# Fitting a nanobody to a mixed hydrophobic and charged surface

The site on this target, a secreted protein or one domain of it, is built mostly from strands, where valines and leucines lie among arginines, aspartates and serines. A binder must cover the hydrophobic side chains without leaving their charged neighbours cut off from water or a partner.

Target sequence: MRSTIVPVALGTACVAAMTLGTGPAAAAAPTTAPPRGSGWEPAPSAPWDVAAGERCAFAIHGEPIVDEVVRRELPPPAEGVTRSAYKGDLVVRVTNKETGAHYDADVSGSAVVDVHASGAQFWRVVGPVLVGVGDGNLARGMYVVDGVYTIGISPTGSKTVTGPLVTTDSVCDRIA

Starting nanobody (VHH): EVQLVESGGGLVQAGGSLRLSCVASGIDLEFNVTAWYRQPPGNERDWVATIFFDRIFYADSVKGRFTVSRDNAKNTLYLQMNSLEPEDTATYYCWDFMDRIWGQGTLVTVSS

This is the structural model for those sequences.
């Protein structure tokens, strides 16, 4: 599926999306870091599709209906690590492709993302973000995760959500 | 090396106000998840507030009385505490969520 990185939708690995783990190949080419010294630059998310069984029991479509996400490169914390910041309004309409039911997820969280040369990623997040989990410490699904938390992503895409203030809300359940 | 230095603590009467400062070096507070915690005498540290960019979250016990702000030019985080109560007596700490670094703390004593 997506090998490059994290699934991709994991932010910087794909089309500049704040949506984690959208499944197969977030289609767009990886983004390059903006020039050092520049301010915030647009980092819009692309629409995506996920096959039945990959996250929800049914196929789903995600479409950004509000997208004012911006991105900025930050000084690297260590050799072999890139660090980027993301913020801005994002609402993603997630649609059950079998029934047409949908939910407009406010996923306007802010994050600082470290991407390691191994492909591992560490997201430090405040506020809501859309997280698709195939393997990890949450059951397979699509979630709005909110609060103050960290998302660790292994080089193989396994996701671990931890933090002192964390809530999760199943999108699959809402649009079933 | 990351360092956080709190200041501004002191003795204040109930109902009074106080502003704490946390000066950071080695990090840029604009792009960091930073928090205020407090440790009442003989107790564990309690979360007070968190700031990241322009988003701020408060513990229920301080909502409406405490305000967090940040001065990016001075790389300083502030905690404005109003309507202080004796139960606000504590050592107040800055916390850097990303590097897991505490400041040394500043003591606030609220007398009745």
């Amino acid at each position: 599926m997506r090998s490059t990185i994290v699934p991709v939708a994991l932010g910087t690995a794909c089309v500049a999306a704040m949506t984690l783990g959208t499944g197969p190949a977030a289609a767009a080419a990886p983004t390059t870091a903006p020039p050092r010294g520049s301010g915030w630059e647009p980092a819009p998310s692309a629409p995506w599709d996920v096959a039945a069984g990959e996250r929800c029991a049914f196929a789903i479509h995600g479409e950004p209906i509000v997208d004012e996400v911006v991105r900025r490169e930050l000084p690297p914390p260590a050799e072999g690590v890139t660090r980027s910041a993301y913020k801005g309004d994002l609402v993603v309409r997630v649609t059950n492709k079998e029934t047409g039911a949908h939910y407009d997820a406010d996923v306007s969280g802010s994050a600082v993302v470290d991407v390691h040369a191994s492909g591992a990623q560490f997201w430090r997040v405040v506020g809501p973000v859309l997280v698709g989990v195939g393997d990890g410490n949450l059951a397979r699904g699509m979630y709005v995760v909110d609060g103050v938390y960290t998302i660790g992503i292994s080089p193989t895409g396994s996701k671990t959500v931890t933090g002192p203030l964390v809530t999760t809300d199943s999108v699959c359940d809402r649009i079933a | 090396e990351v360092q956080l230095v709190e200041s501004g603590g002191g003795l204040v009467q109930a109902g009074g106000s106080l502003r704490l400062s946390c000066v950071a070096s080695g990090i840029d507070l604009e792009f960091n998840v930073t928090a205020w915690y407090r440790q009442p005498p003989g107790n564990e540290r309690d979360w007070v507030a968190t700031i990241f960019f322009d988003r701020i979250f408060y513990a229920d016990s301080v909502k409406g009385r405490f305000t967090v702000s940040r001065d990016n030019a001075k790389n300083t985080l502030y905690l404005q505490m109003n309507s202080l109560e004796p139960e606000d007596t504590a050592t107040y700490y800055c916390w850097d969520f990303m590097d897991r670094i505490w400041g040394q703390g500043t003591l606030v004593t609220v007398s009745s």

All structures and binding outcomes here are computed predictions, untested by experiment. Residues are numbered sequentially along each chain, not by an antibody scheme. Each variant makes one substitution in the baseline, the best design so far.

## M98H

Binder M98, in CDR3, rests against target R83, V112 and R124. With histidine there, the model rates the nanobody less likely to bind. No reliable pose emerges, but a rigid, polar ring may fit between the arginines less well than flexible methionine. M98 stays.

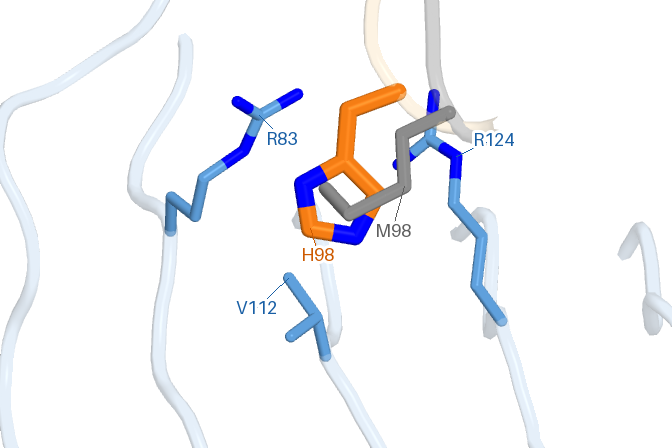
M98H beside target R83, V112 and R124, with the old side chain gray, the new one orange and target residues blue. The close-ups each come from a single predicted structure, whose polar contacts are dashed; the discussion ignores those that don't recur across predictions.

## F52R

In CDR2, binder F52 covers target S110, A111, V112 and V126. Arginine lowers the predicted likelihood of binding and is dropped. The model cannot place this variant with confidence; burying a charge on a largely nonpolar patch is a plausible cost.

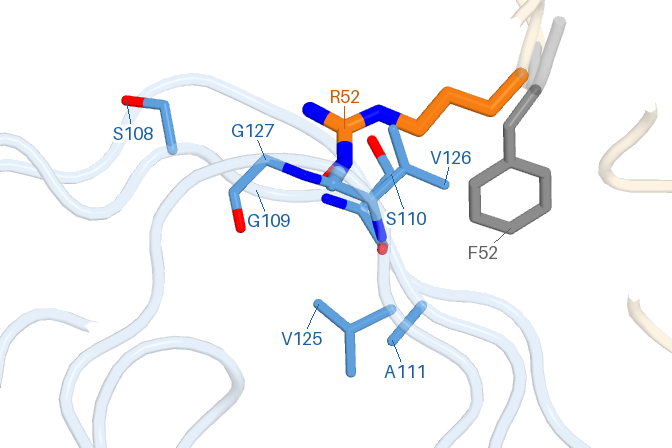
F52R near target S110, A111 and V126.

## M98D

Aspartate now replaces the binder methionine lying against target R83, V112 and R124. By the model, this variant is about as likely to bind as the baseline. D98 forms a salt bridge with R124 but loses R83 and V112, while contacts shift around binder F31, F52 and F53. Charge pairing may offset the lost packing. The baseline is unchanged.

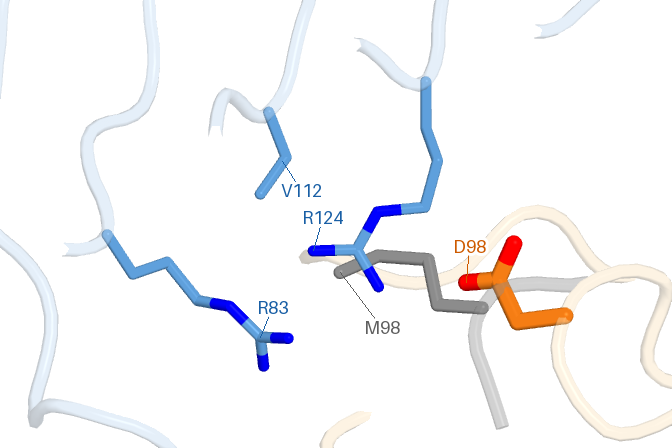
M98D with target R83, V112 and R124.

## R55S

Binder R55, in CDR2, hydrogen-bonds to the backbone of target S108. Serine makes the design far more likely to bind in the model. S55 gives up that bond and touches target V126, and binder framework residue W47 gains target P164. Removing the bulky guanidinium group may let the surfaces settle together. R55S enters the baseline.

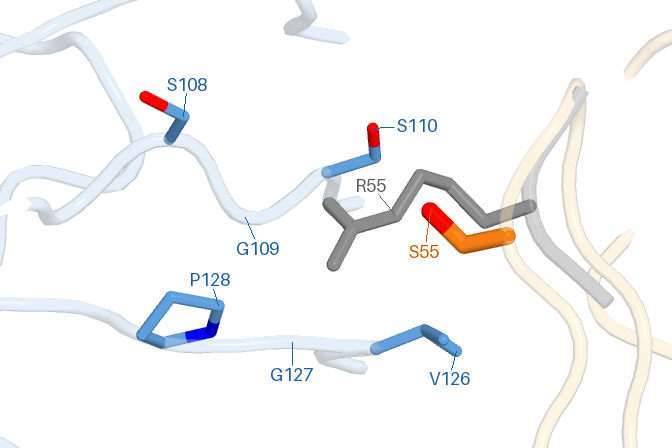
R55S near target S108, G109 and V126.

## F57D

The ring of binder F57, in CDR2, spreads across target V126, G127, G147, V148 and L165. The aspartate variant is predicted to be far less likely to bind, and it has no dependable pose. A carboxylate would probably be costly to strip of water here, and nearby target D146 could repel it. F57 remains.

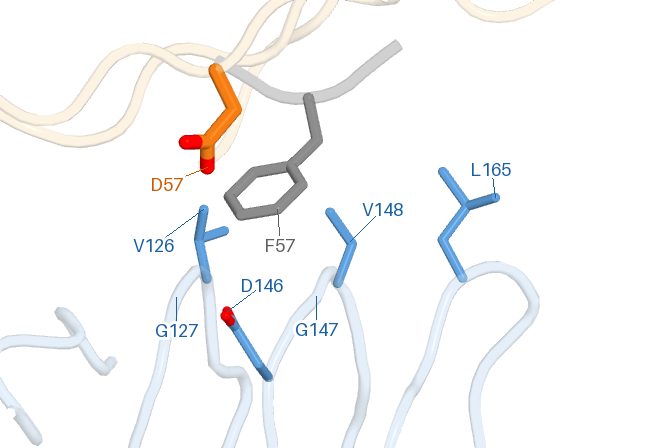
F57D among target V126, D146, V148 and L165.

## I56T

Binder I56, also in CDR2, makes no lasting contact with the target. With threonine, the modelled likelihood of binding rises. T56 has no steady contact either, and the binder loses the contacts of W47 with target V148 and of S55 with target V126. The contacts do not explain the gain. I56T is carried forward with R55S.

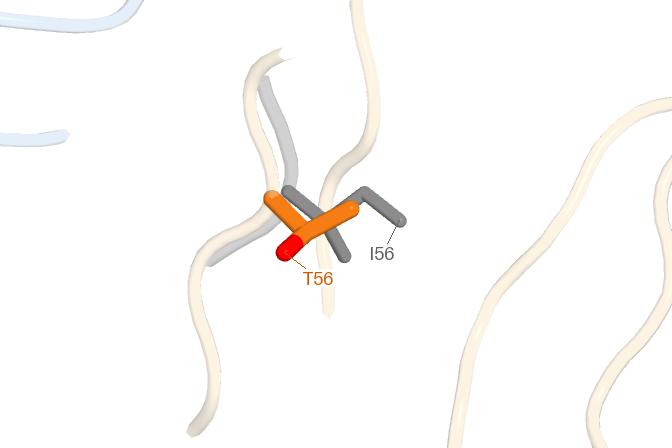
I56T, with no target residue close enough to draw.

## M98H on the R55S/I56T baseline

Histidine is tried in the new background, where binder M98 still meets target R83, V112 and R124. Once more the model finds binding less likely. This time H98 has a pose, keeping V112 and R124 but losing R83, which suggests that it lacks methionine's reach without offering aspartate's compensating charge. Methionine is retained.

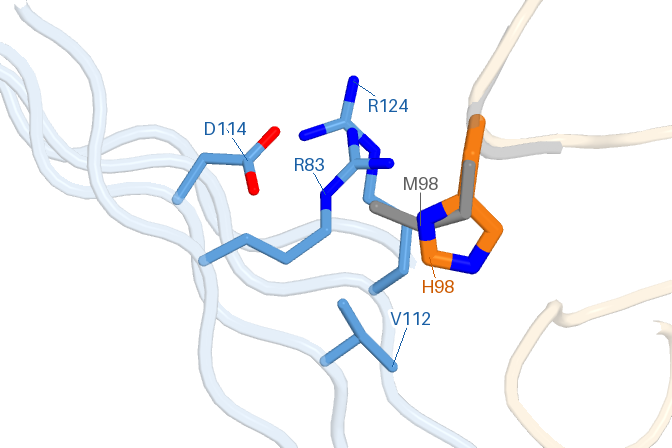
M98H beside target R83, V112, D114 and R124.

## F31L

Binder F31, in CDR1, nestles against target W40, R72 and L74. Leucine leaves the nanobody less likely to bind, according to the model. L31 reaches only L74. A flat aromatic face suits both tryptophan and arginine, and a smaller, branched side chain apparently cannot stand in for it. F31 stays.

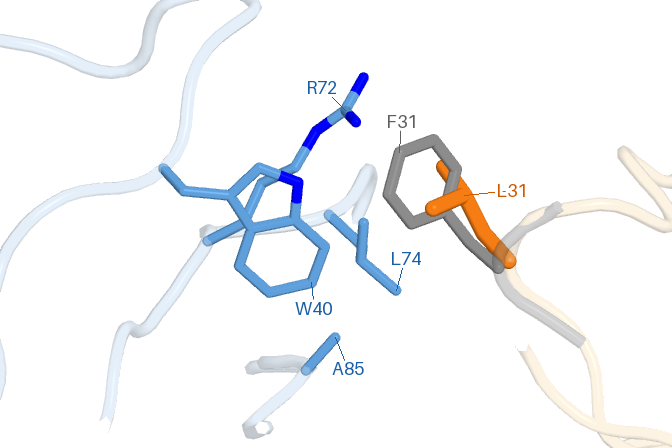
F31L with target W40, R72 and L74.

## S55K

In the baseline, binder S55 only grazes target V126. The model judges the lysine variant more likely to bind. K55 restores the hydrogen bond to the target S108 backbone and lies along G109 and V126. Arginine had the same charge and bonding partner, so the advantage probably comes from lysine's slimmer shape, which allows packing as well. The baseline now carries K55 and T56.

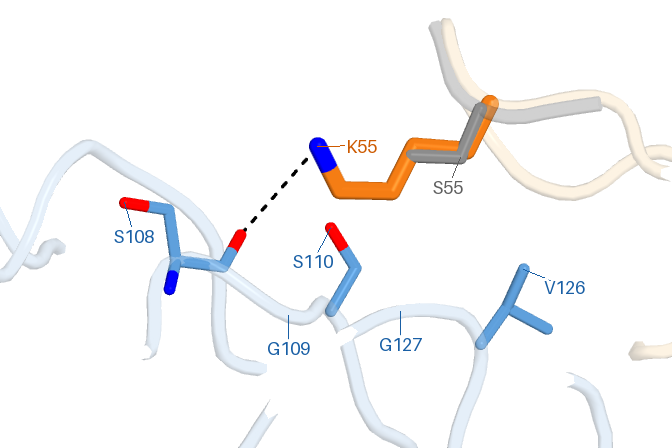
S55K alongside target S108, G109 and V126.

## F57W

Tryptophan enlarges the binder ring that covers target V126, G127, G147, V148 and L165. Binding becomes far less likely in the prediction, and no trustworthy pose is found. The indole may be too large for a spot so close to the target backbone. The baseline keeps F57.

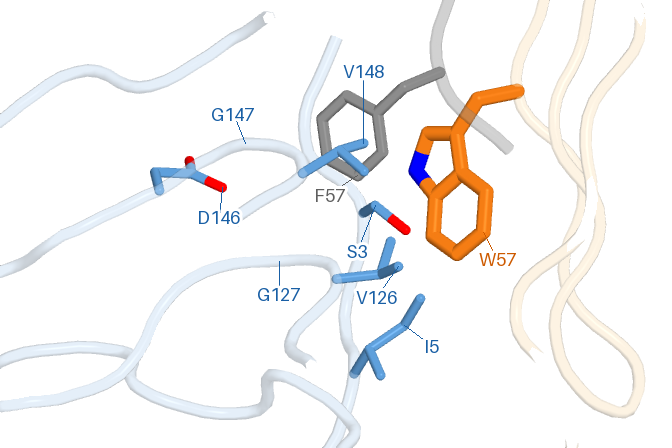
F57W near target V126, G127, G147 and V148.

## V33F

Binder V33, in CDR1, touches target V126. By the model, a phenylalanine here is far less likely to support binding. F33 reaches target R124, V125, V126 and V148, but binder F97 in CDR3 loses target V148 and P164. The new ring seems to gain its contacts by displacing a neighbour, so extra contact need not mean better fit. V33 is kept.

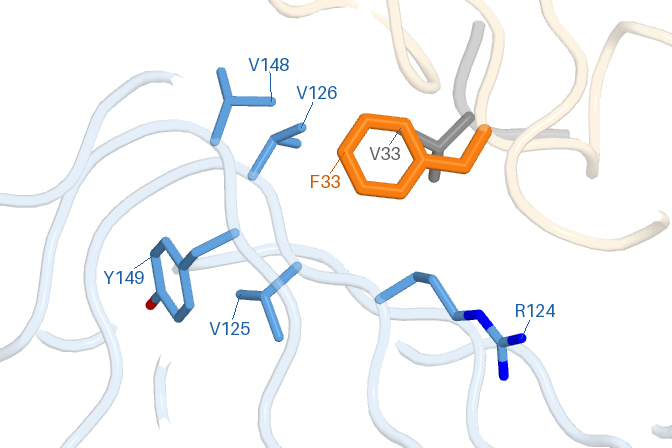
V33F against target R124, V125, V126 and V148.

## F31R

Arginine takes the place of the binder ring that sits against target W40, R72 and L74. This variant comes out far less likely to bind in the model and is set aside. Without a reliable pose the cause is uncertain, but repulsion from R72 may add to the loss of aromatic packing.

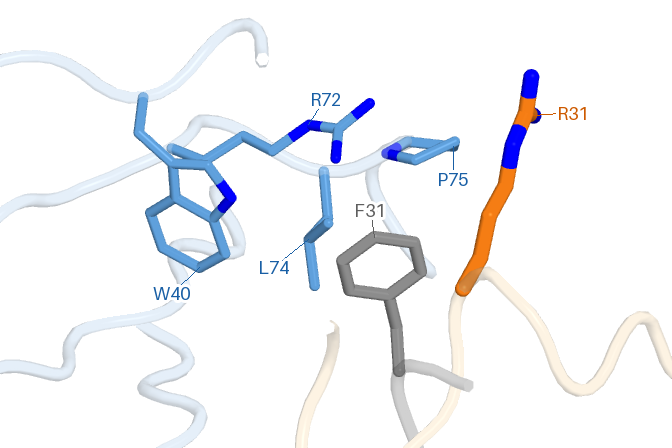
F31R near target W40, R72 and L74.

## F53G

Binder F53, in CDR2, leans on target W40, K87 and S110. Removing its side chain reduces the computed likelihood of binding. G53 holds no steady contact, and a new salt bridge between binder D99 and target R83 appears insufficient to replace the ring. Glycine may also loosen the loop. F53 remains.

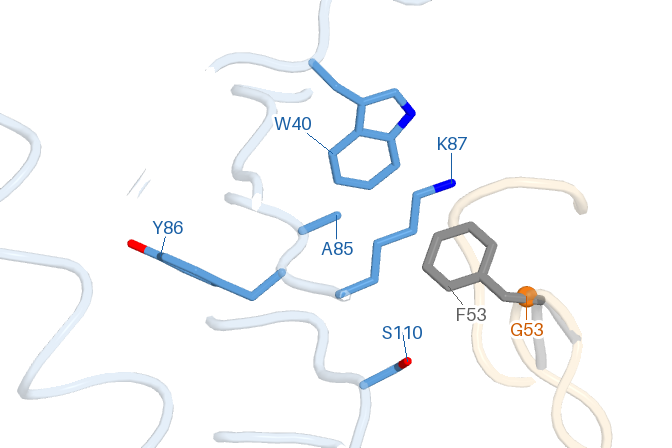
F53G with target W40, K87 and S110.

## F52L

Leucine replaces binder F52 over target S110, A111, V112 and V126. The resulting design is more likely to bind, by the model. L52 touches the same residues, so the contacts alone give no reason. Perhaps leucine fits the patch more comfortably while remaining nonpolar, unlike arginine. F52L joins the baseline.

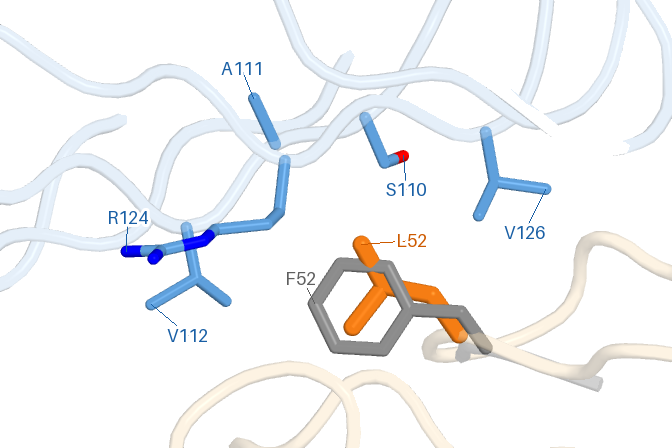
F52L over target S110, A111, V112 and V126.

## F57A

Alanine removes the binder ring spanning target V126, G127, G147, V148 and L165. The predicted likelihood of binding is roughly unchanged. A57 merely brushes V148 and L165, and binder K55 loses target G109. In this background, at least, the ring seems dispensable, suggesting that aspartate and tryptophan suffer from the charge or bulk they add. The baseline still holds F57.

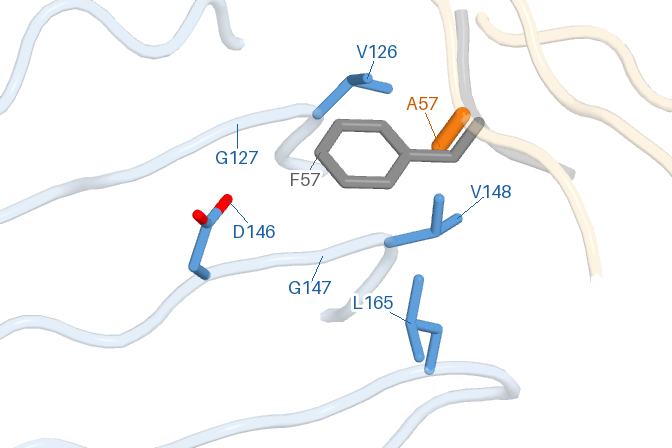
F57A near target V126, V148 and L165.

## T50L

Binder T50, in CDR2, sits against target V148. The model makes the leucine variant far less likely to bind. L50 touches target V126 as well as V148, but binder W47 loses target V148 and P164, and binder F31 loses target W40. The larger side chain may wedge the interface apart. T50 stays.

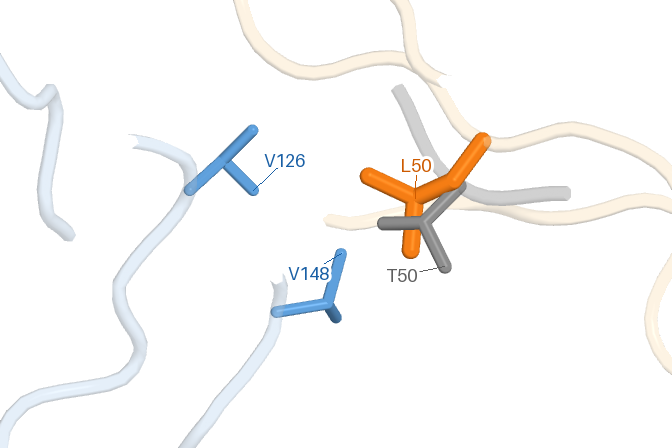
T50L beside target V126 and V148.

## The final design: F52L/R55K/I56T

The best design differs from the start only in CDR2, with position 55 reaching lysine by way of serine. By the model it is far more likely to bind than the starting nanobody, and its interface is predicted with confidence.

Final sequence: EVQLVESGGGLVQAGGSLRLSCVASGIDLEFNVTAWYRQPPGNERDWVATILFDKTFYADSVKGRFTVSRDNAKNTLYLQMNSLEPEDTATYYCWDFMDRIWGQGTLVTVSS

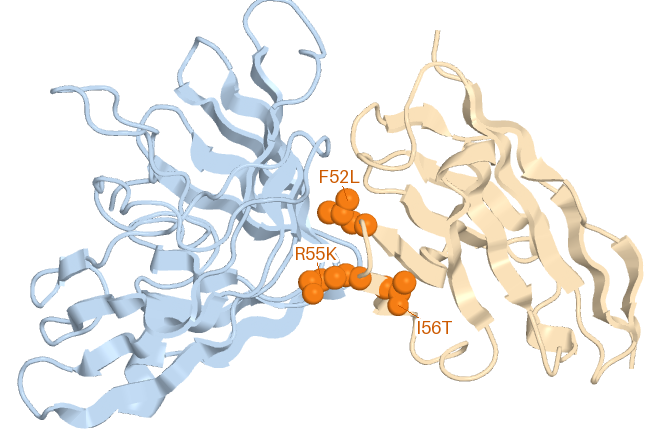
The whole final complex, with the target pale blue, the binder pale orange and the side chains of F52L/R55K/I56T as orange spheres.

## What this target asks of a binder

The predictions favor aromatic rings at binder positions 31 and 53, around target W40, and a moderately sized hydrophobic residue at 52, over target V112 and V126. At binder position 55 they prefer lysine, which both packs and reaches the target backbone. They also prefer threonine to isoleucine at 56, for reasons the contacts leave open. Binder position 98, facing target arginines, does about equally well with methionine or aspartate, and less well with histidine.

Binder W47, T50, F57 and F97 cover the target region around V148, where there appears to be little spare room. The predictions favor keeping binder positions 33 and 50 small, and they accept phenylalanine or alanine at 57 but not tryptophan. They also argue against arginine at 31 or 52, aspartate at 57, and added bulk that gains local contacts at its neighbours' expense.